Scientist: Our target is the CBS domain-containing protein from a Chloroflexota bacterium, and the binder is a 64-residue minibinder. The two sequences are:

Target: MNAADLMSGEMAVVDVATSVADAAKLMQSQNTGCLVVVERGTLAGIITERDMVLGCLIDGHTSWQCQVYRHMTILNEAANPQTDIGDALLIMMDNEVSYLPVVHDNGSVLGLLYAEDLSRAIEQDDDPIAVMDGDLISI

Starting binder, our first template: DEILEEIEEVLRYAKNPSLRRFFERFRERVKKNGNDPTLRVFIKIFRILARKIRRRARLRRRRQ

A model of the two together, with the target as the first chain:
């Protein structure tokens, strides 16, 4: 089971220079707590409500003075459509995020994986260990 | 505390390198801050996996 099978194409996108205030307004209007951040059309990071609270508000910045790039999470690795969900989980764990962008080879964002959707897929699979590493799993 | 003991138990049975890396990294995050709300979904995933690993281990012993 690959990222393409489970990803959501429903995601809100902002530019790195977008203010935290404008990002918060978009989160509200789209009913989401998570935005994909891009720079020149390619993935730059992820920003959440938590990032804005813990980053911007604690630092004493006003939401109009602060841009999303200051507090976004920069991921060491993103998924591609062929990334299996086991590897996606490791990337999420290593980056301390519960979301993972799925990107094209050119860096454009195709969708977003949510750890909650992975948990549901794993629970419903009779052999989730096979999903993570096929026939190499020995218990 | 209780979850850390469960992680150690599961690591005795898990042989797959990717699965072991997930449990080891999860263990480290729990030790760092077990109250981190971003861990909630990973705790859920861990418990699903642990249940399935224990069931598979029990069935293999019964078959032998």
């Amino acid at each position: 089971m690959n990222a393409a099978d489970l990803m959501s194409g429903e995601m809100a996108v902002v530019d790195v220079a977008t203010s935290v205030a404008d990002a918060a307004k978009l989160m509200q209007s789209q009913n989401t707590g998570c935005l994909v951040v891009v720079e020149r059309g390619t993935l730059a990071g992820i920003i959440t409500e938590r990032d804005m609270v813990l980053g911007c508000l604690i630092d004493g910045h006003t939401s109009w003075q602060c841009q999303v790039y200051r507090h976004m999470t920069i991921l060491n690795e993103a998924a591609n459509p062929q990334t299996d969900i086991g590897d996606a989980l490791l990337i999420m764990m290593d980056n301390e995020v519960s979301y993972l962008p799925v990107v094209h080879d050119n860096g454009s964002v195709l969708g977003l994986l949510y750890a909650e959707d992975l948990s549901r897929a794993i629970e419903q699979d009779d052999d989730p260990i096979a999903v993570m590493d096929g026939d190499l799993i020995s218990i | 505390d209780e979850i850390l003991e469960e992680i150690e138990e599961v690591l005795r049975y898990a042989k797959n390198p990717s699965l072991r890396r997930f449990f080891e990294r999860f263990r480290e995050r729990v030790k760092k801050n077990g109250n981190d709300p971003t861990l909630r979904v990973f705790i859920k995933i861990f418990r699903i996996l642990a249940r399935k690993i224990r069931r598979r281990a029990r069935l293999r012993r019964r078959r032998q």

Colleague: Every structure and every effect we discuss comes from computed interface scoring; none of it has been measured at the bench.

Scientist: The first candidate carries p.Arg56Ala, in the binder's helix 3. Is the p.Arg56Ala variant predicted to bind the target worse?

Colleague: No, about equally, so the template stays. Arg56 lies against the target's Ile129 and Ile139, and Ala56 reaches neither. Elsewhere, binder Ser18 gains a hydrogen bond to target Asp87, while Lys32 loses its salt bridge with Glu96. My inference is that these small gains and losses roughly cancel.

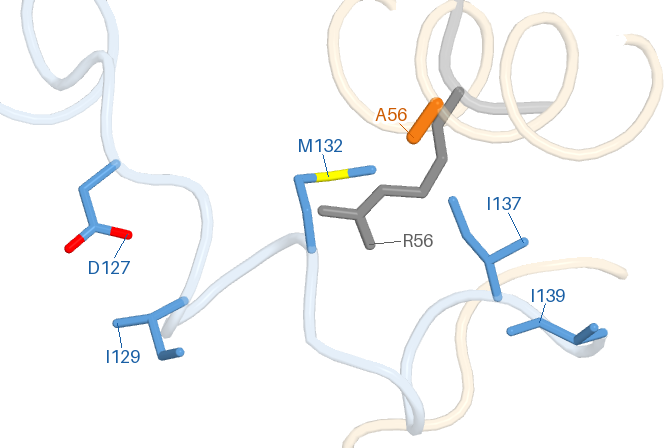
Close-up of p.Arg56Ala, with the old side chain in gray, the new one in orange and target residues, including Ile129 and Ile139, in blue. The close-ups each come from a single predicted structure, whose polar contacts are dashed; a bond that most other predictions lack is treated as absent in the text.

Scientist: Next, p.Leu19Glu/p.Ile45Thr, one mutation in helix 2 and one in helix 3. Is it true that the pair would leave predicted binding to the target unaffected?

Colleague: No, predicted binding would drop, and the template is kept. Leu19 sits on the target's Ile129 and Met132, and Glu19 holds nothing steadily. Ile45 rests on Leu89 and Ser119; Thr45 keeps only a hydrogen bond to Ser119. Both swaps give up greasy contact, which probably contributes, but the pair can't tell us which one matters more.

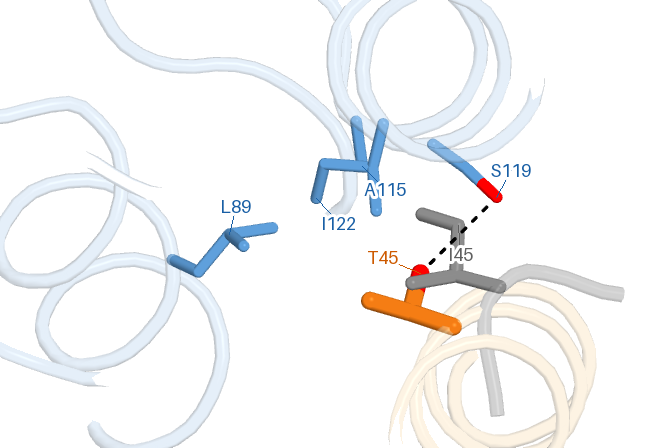
Close-up of p.Ile45Thr, with target residues Leu89, Ala115, Ser119 and Ile122.

Scientist: Then p.Pro17Lys/p.Lys44Tyr, at the start of helix 2 and in helix 3. Statement: this candidate would impair recognition of the target. True?

Colleague: Not true; recognition is predicted to stay steady, and the template doesn't change. Pro17 only grazes target Asp133, and Lys17 makes no lasting contact. Lys44 has a salt bridge with Glu116, which Tyr44 replaces with a hydrogen bond to Glu123 and contact with Ser119. Tyrosine is both aromatic and polar, so it may make up for the lost charge pair.

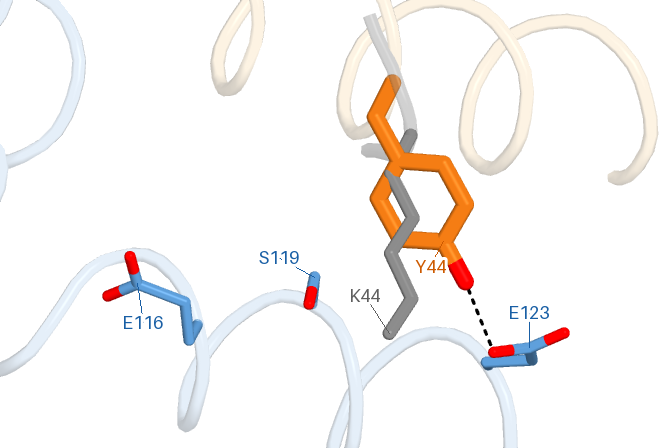
Close-up of p.Lys44Tyr, with target residues Glu116, Ser119 and Glu123.

Scientist: Now a triple, p.Leu19Ser/p.Arg25Gln/p.Arg56Leu: two mutations in helix 2, one in helix 3. May I ask whether it is predicted to bind the target less or more avidly than the template?

Colleague: Equally avidly, by prediction, so nothing is carried forward. Ser19 trades Ile129 and Met132 for the target's Leu136. Gln25 gives up the salt bridge that Arg25 has with Asp94 and lies on Met93 instead. Leu56 leaves Ile129 and Ile139 for Ile137. Binder Asn16 also gains a hydrogen bond to the backbone of Asp135, which may help offset the lost charge pair.

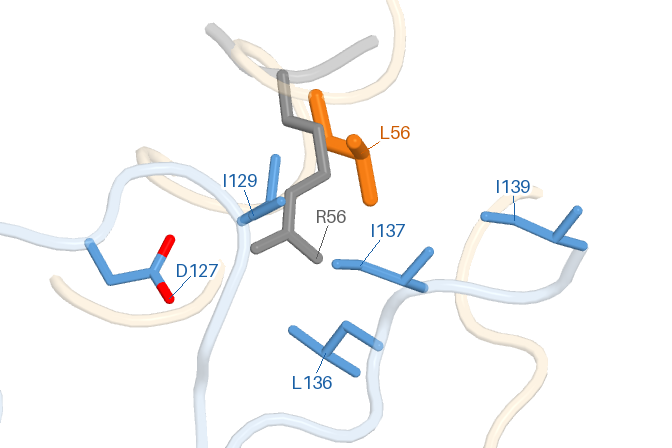
Close-up of p.Arg56Leu, with target residues Asp127, Ile129, Leu136, Ile137 and Ile139.

Scientist: The next candidate is p.Glu2Pro/p.Leu49Trp, in helix 1 and helix 3. What's the predicted binding verdict?

Colleague: Favorable: stronger predicted binding, and both mutations enter the template. Position 2 touches no target residue before or after. Leu49 rests on Ile122 and Pro128, whereas Trp49 covers Leu89, Ile122 and Met132. The binder also shifts, and Ser18 now hydrogen-bonds to target Asp84. A large aromatic ring on a greasy patch is the likelier source of the gain, though the two mutations were never separated.

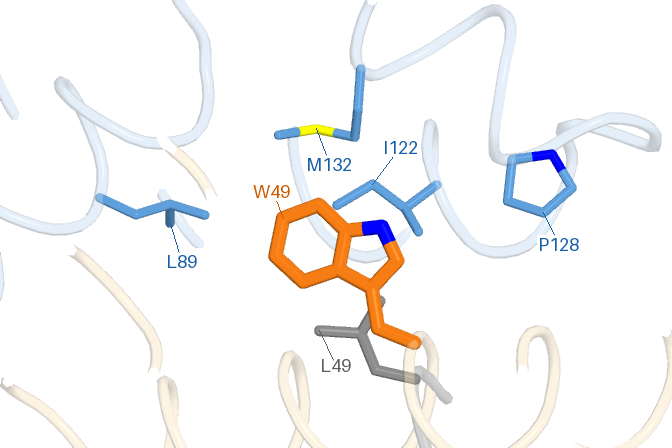
Close-up of p.Leu49Trp, with target residues Leu89, Ile122, Pro128 and Met132.

Scientist: On that template, take p.Asn16Asp, in the loop before helix 2. Is the variant predicted to bind the target worse?

Colleague: Yes, worse, so Asn16 stays. Its side chain hydrogen-bonds to the backbone of target Asp133, and Asp16 loses that without finding a replacement. The new negative charge sits near an acidic stretch of the target, which probably disfavors it.

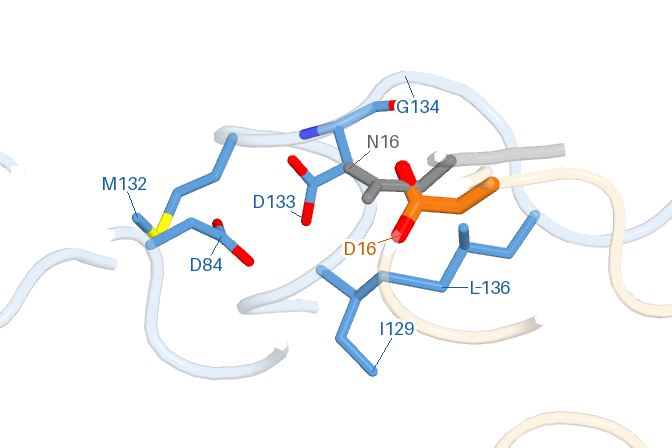
Close-up of p.Asn16Asp, with target residues including Asp84, Met132, Asp133 and Leu136.

Scientist: The same mutation returns in company: p.Asn16Asp/p.Ser18Tyr/p.Arg60Glu, adding one change in helix 2 and one in helix 3. Is it true that the trio would leave predicted binding unaffected?

Colleague: No, predicted binding would drop, and the template stands. Asp16 now leans on Ile129 but again lacks the hydrogen bond to Asp133. Ser18 gives up its hydrogen bond to Asp84 and its contacts with Gly86 and Asp87; Tyr18 lies on Met132 and Asp133 instead. Arg60 only brushes Ile139, and Glu60 touches nothing lasting. Lost polar contacts probably contribute, but the blame can't be divided among the three.

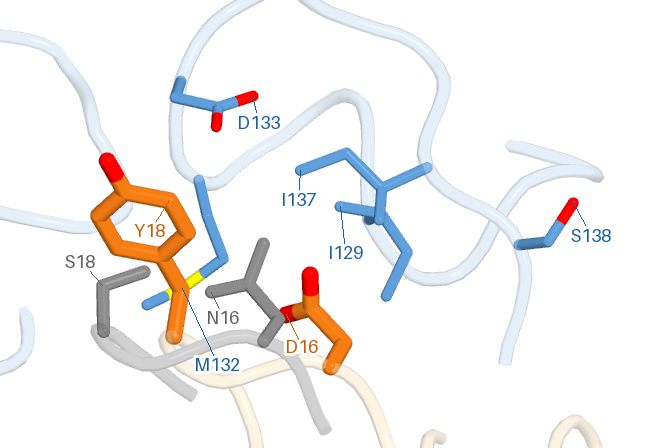
Close-up of p.Ser18Tyr and p.Asn16Asp, the old binder laid onto the new pose, with target residues Ile129, Met132, Asp133, Ile137 and Ser138.

Scientist: Next, p.Val41Leu, in helix 3. Statement: it would impair recognition of the target. True?

Colleague: Not true; predicted recognition stays steady, and Val41 is retained. Val41 rests on target Ala115. Leu41 is larger and reaches Ser98 and Glu116 as well, yet the extra contact brings no predicted benefit. The contacts alone don't say why.

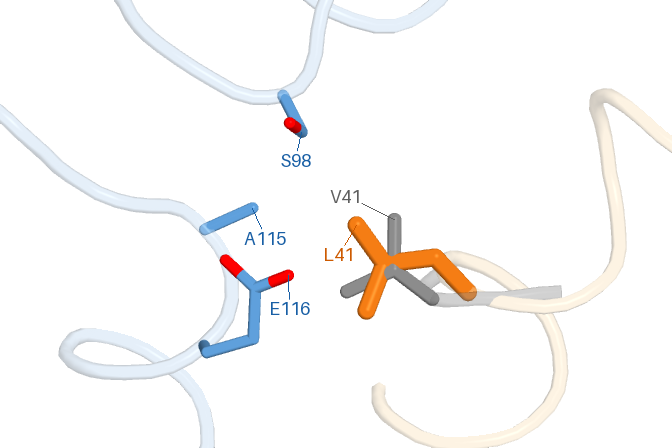
Close-up of p.Val41Leu, with target residues Ser98, Ala115 and Glu116.

Scientist: Now p.Ala14Leu, in the loop ahead of helix 2. Is this variant predicted to bind the target less or more avidly than the template?

Colleague: Less avidly, by prediction, so Ala14 stays. Ala14 has no steady partner on the target, and Leu14 merely skims Asp135. Binder Arg56 even picks up a salt bridge with target Asp133. Nothing in these contacts accounts for the loss.

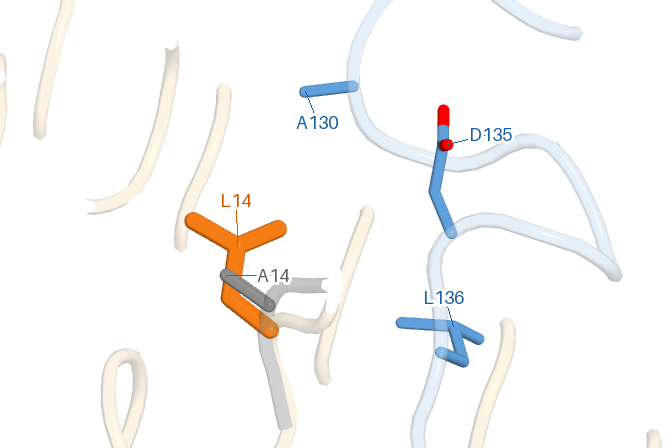
Close-up of p.Ala14Leu, with target residues Ala130, Asp135 and Leu136.

Scientist: Another triple: p.Arg21Pro/p.Ile53Met/p.Arg56Lys, with one mutation in helix 2 and two in helix 3. What's the predicted binding verdict?

Colleague: Unfavorable: much weaker predicted binding, and the template is unchanged. Arg21 has a salt bridge with target Asp87, which Pro21 can't form. Met53 only grazes Pro128, Met132 and Ile137, where Ile53 had no steady contact. Lys56 keeps the salt bridge with Asp127 and adds one with Asp133, but loses Ile129. The binder shifts, and Ser18 lets go of Asp84 and Gly86. The lost charge at position 21 is a plausible factor, not an isolated one.

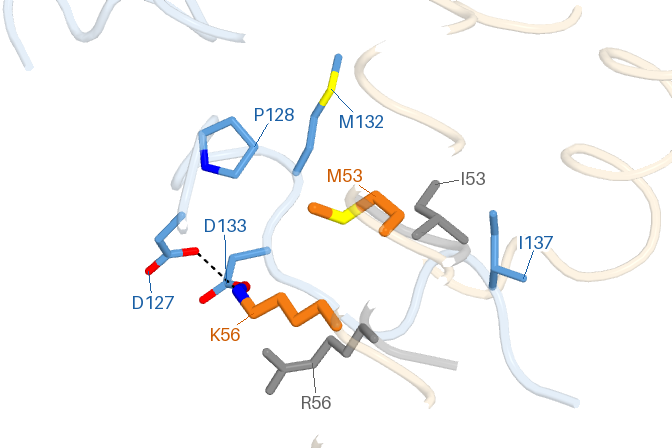
Close-up of p.Arg56Lys and p.Ile53Met, the old binder laid onto the new pose, with target residues Asp127, Pro128, Met132, Asp133 and Ile137.

Scientist: On to p.Arg29Phe, in helix 2. Is the variant predicted to bind the target worse?

Colleague: Yes, worse, so Arg29 is kept. Its side chain hydrogen-bonds to the backbone of target Met93 and forms a salt bridge with Glu96. Phe29 keeps only a greasy contact with Met93. Binder Lys32 picks up Glu96, but Ser18 loses Asp84 and Gly86. An uncharged ring can't pair with Glu96, which likely costs binding.

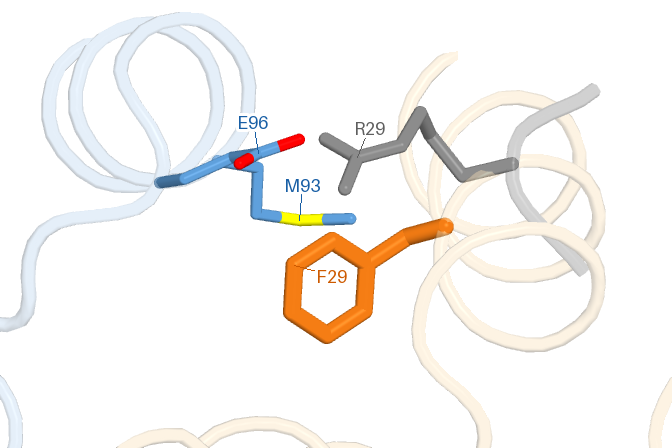
Close-up of p.Arg29Phe, with target residues Met93 and Glu96.

Scientist: Back to position 19 in helix 2, with p.Leu19Asn. Is it true that this would leave predicted binding to the target unaffected?

Colleague: No, predicted binding would rise, and Asn19 joins Pro2 and Trp49 in the template. Leu19 rests on Met132. Asn19 instead hydrogen-bonds to the backbone of target Gly86 and lies against Ile139. Ser18 beside it gains hydrogen bonds to Gly86 and Asp87. A polar, uncharged side chain seems to suit this spot.

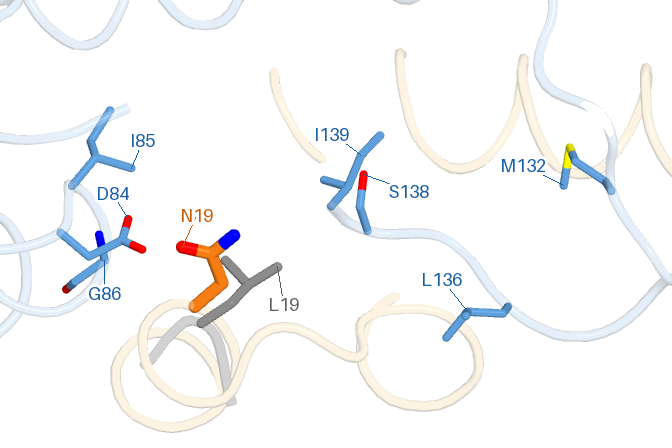
Close-up of p.Leu19Asn, with target residues including Gly86, Met132, Ser138 and Ile139.

Scientist: With that template, p.Asp36Thr, in the loop between helices 2 and 3. Statement: it would impair recognition of the target. True?

Colleague: True, predicted recognition would be badly impaired, so Asp36 stays. That's surprising, because Asp36 sits near target Glu96, a like charge, and Thr36 removes the clash. Yet Ser18 loses its hydrogen bonds to the backbone of Gly86 and Asp87, and Lys44 loses its salt bridge with Glu116. Why a change at position 36 would do that isn't visible in the contacts.

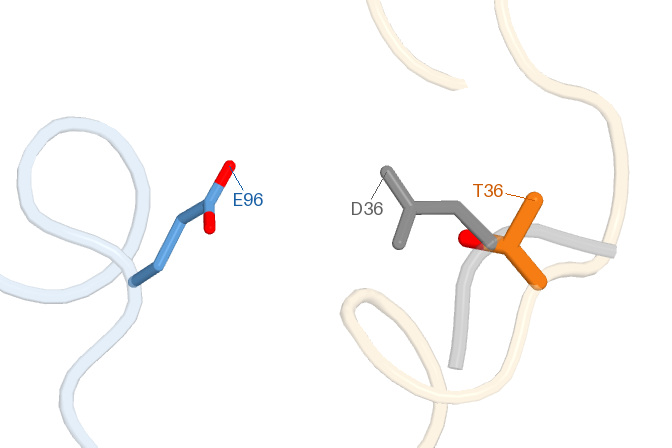
Close-up of p.Asp36Thr, with target residue Glu96.

Scientist: Next, p.Ala57Val, in helix 3. Is it predicted to bind the target less or more avidly than the template?

Colleague: Equally avidly, by prediction, so Ala57 remains. Neither side chain meets the target. Asn19 loses its contact with Ile139, with no real effect on the prediction. A slightly larger side chain away from the interface has little to change.

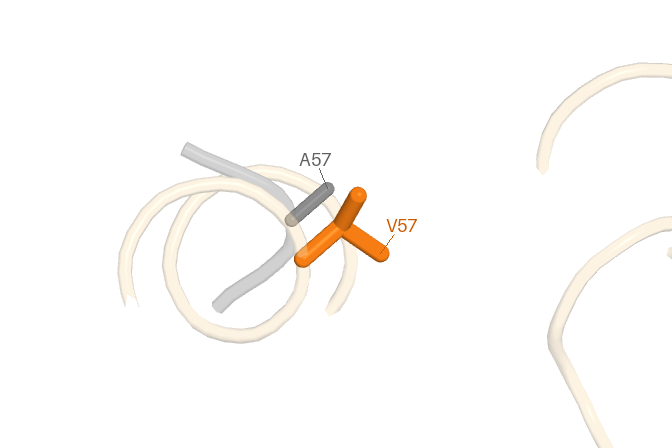
Close-up of p.Ala57Val, with no target residue near enough to be drawn.

Scientist: Then p.Ala14Asn, in the loop before helix 2. What's the predicted binding verdict?

Colleague: Unfavorable: much weaker predicted binding, and Ala14 stays. Ala14 just brushes target Ile139, and Asn14 doesn't touch the target steadily. Ser18 loses its hydrogen bonds to the backbone of Gly86 and Asp87. Those losses fit the drop, but how position 14 causes them is unclear.

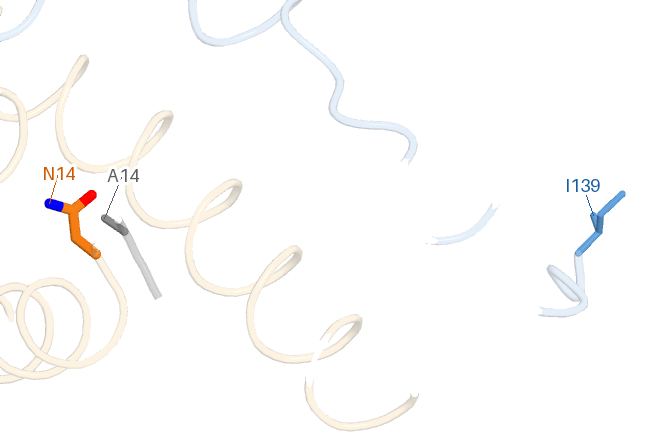
Close-up of p.Ala14Asn, with target residue Ile139.

Scientist: Now p.Ile53Thr, in helix 3. Is the variant predicted to bind the target worse?

Colleague: Yes, far worse, so Ile53 is kept. In this template it rests on target Ile139, and Thr53 makes no steady contact. The binder also shifts, and Ser18 loses Asp84 and Gly86. Thr53 is more polar and less greasy, probably a poor match for an isoleucine.

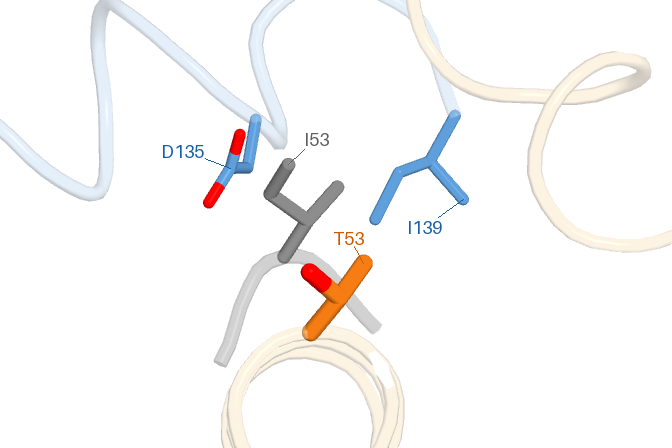
Close-up of p.Ile53Thr, with target residues Asp135 and Ile139.

Scientist: Position 29 in helix 2 again, this time p.Arg29Leu. Is it true that predicted binding would be unaffected?

Colleague: No, predicted binding would drop sharply, and the template keeps Arg29. The hydrogen bond to the backbone of Met93 and the salt bridge with Glu96 both go; Leu29 merely lies against Glu96. Lys32 takes up that charge, but the binder shifts and Ser18 loses Gly86. As with phenylalanine, an uncharged side chain is likely a poor partner for Glu96.

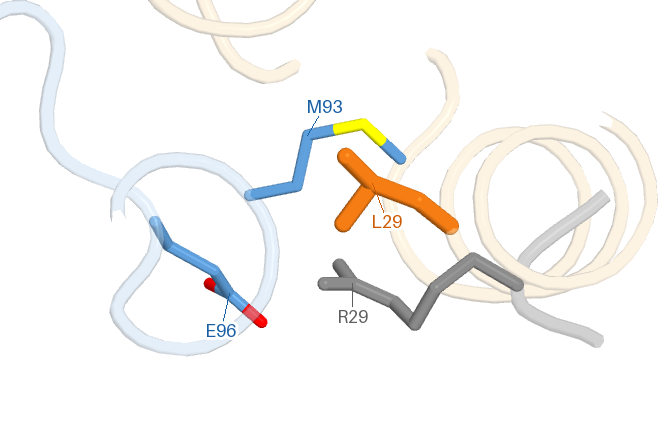
Close-up of p.Arg29Leu, with target residues Met93 and Glu96.

Scientist: Next, p.Val41Ile/p.Ile45Thr/p.Arg56Ala, all in helix 3. Statement: this candidate would impair recognition of the target. True?

Colleague: Not true; predicted recognition would improve, and all three mutations enter the template. Ile41 settles on target Ala115 and Glu116, which Val41 only skimmed. Thr45 keeps Leu89 and Ser119 but leaves Ala115. Ala56 gives up a salt bridge with Asp127 and contact with Ile139. Binder Phe22 gains Leu90. The fuller greasy contact at 41 may help, but the gain belongs to the trio.

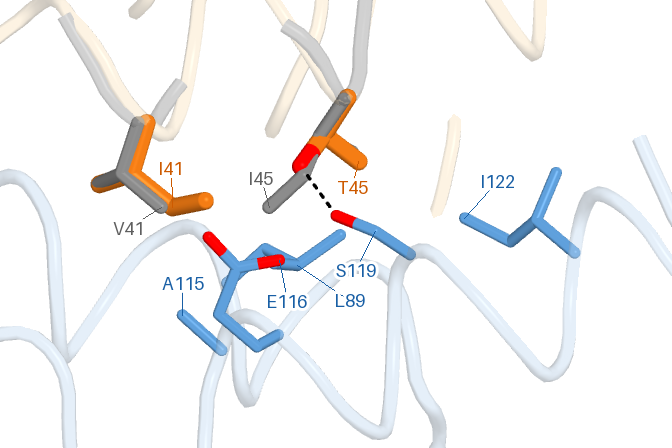
Close-up of p.Ile45Thr and p.Val41Ile, with target residues Leu89, Ala115, Glu116, Ser119 and Ile122.

Scientist: Where does that leave us?

Colleague: That template is the best design overall, predicted to bind far better than the start. It carries Pro2, Asn19, Ile41, Thr45, Trp49 and Ala56.

Final binder: DPILEEIEEVLRYAKNPSNRRFFERFRERVKKNGNDPTLRIFIKTFRIWARKIRRAARLRRRRQ

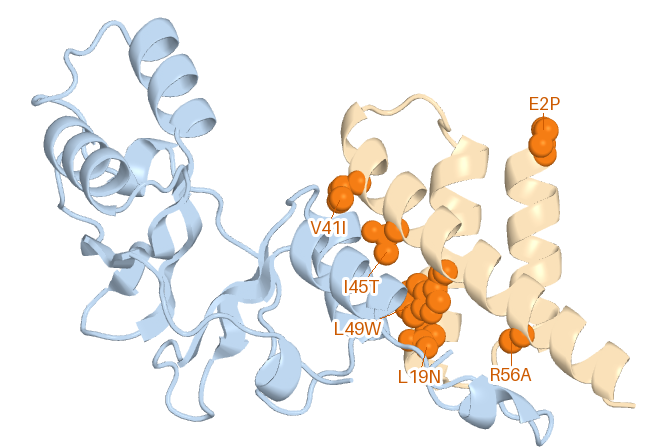
The whole final complex, target in pale blue and binder in pale orange, with side chains that differ from the start as orange spheres.

Scientist: So what does this target want from a binder?

Colleague: The predictions favor greasy side chains in the middle and charged or polar ones around them. In helix 3, Trp49 covers the target's Ile85, Leu89 and Ile122, and Ile53 meets Ile139; threonine at 53 is strongly disfavored. Position 41 accepts valine, leucine or isoleucine. In helix 2, Phe22 and Phe26 lie on Met93.

Scientist: And the polar positions?

Colleague: Arg29 should stay basic, since both greasy replacements lose. Asn16 and Asn19 suit the backbone of the target's closing loop, and a small Ser18 bonds with Gly86 and Asp87. Arg21, Arg25 and Lys44 pair with target acids, though mixtures lacking Arg25 or Lys44 held steady.

Scientist: What should we avoid?

Colleague: Aspartate at 16, and probably glutamate at 19, though that one was tried only alongside Thr45. Leave Ala14 and Asp36 alone, even though the contacts don't explain their sensitivity. Arg56 looks dispensable, and Thr45 remains open: it appears in one weaker combination and one stronger.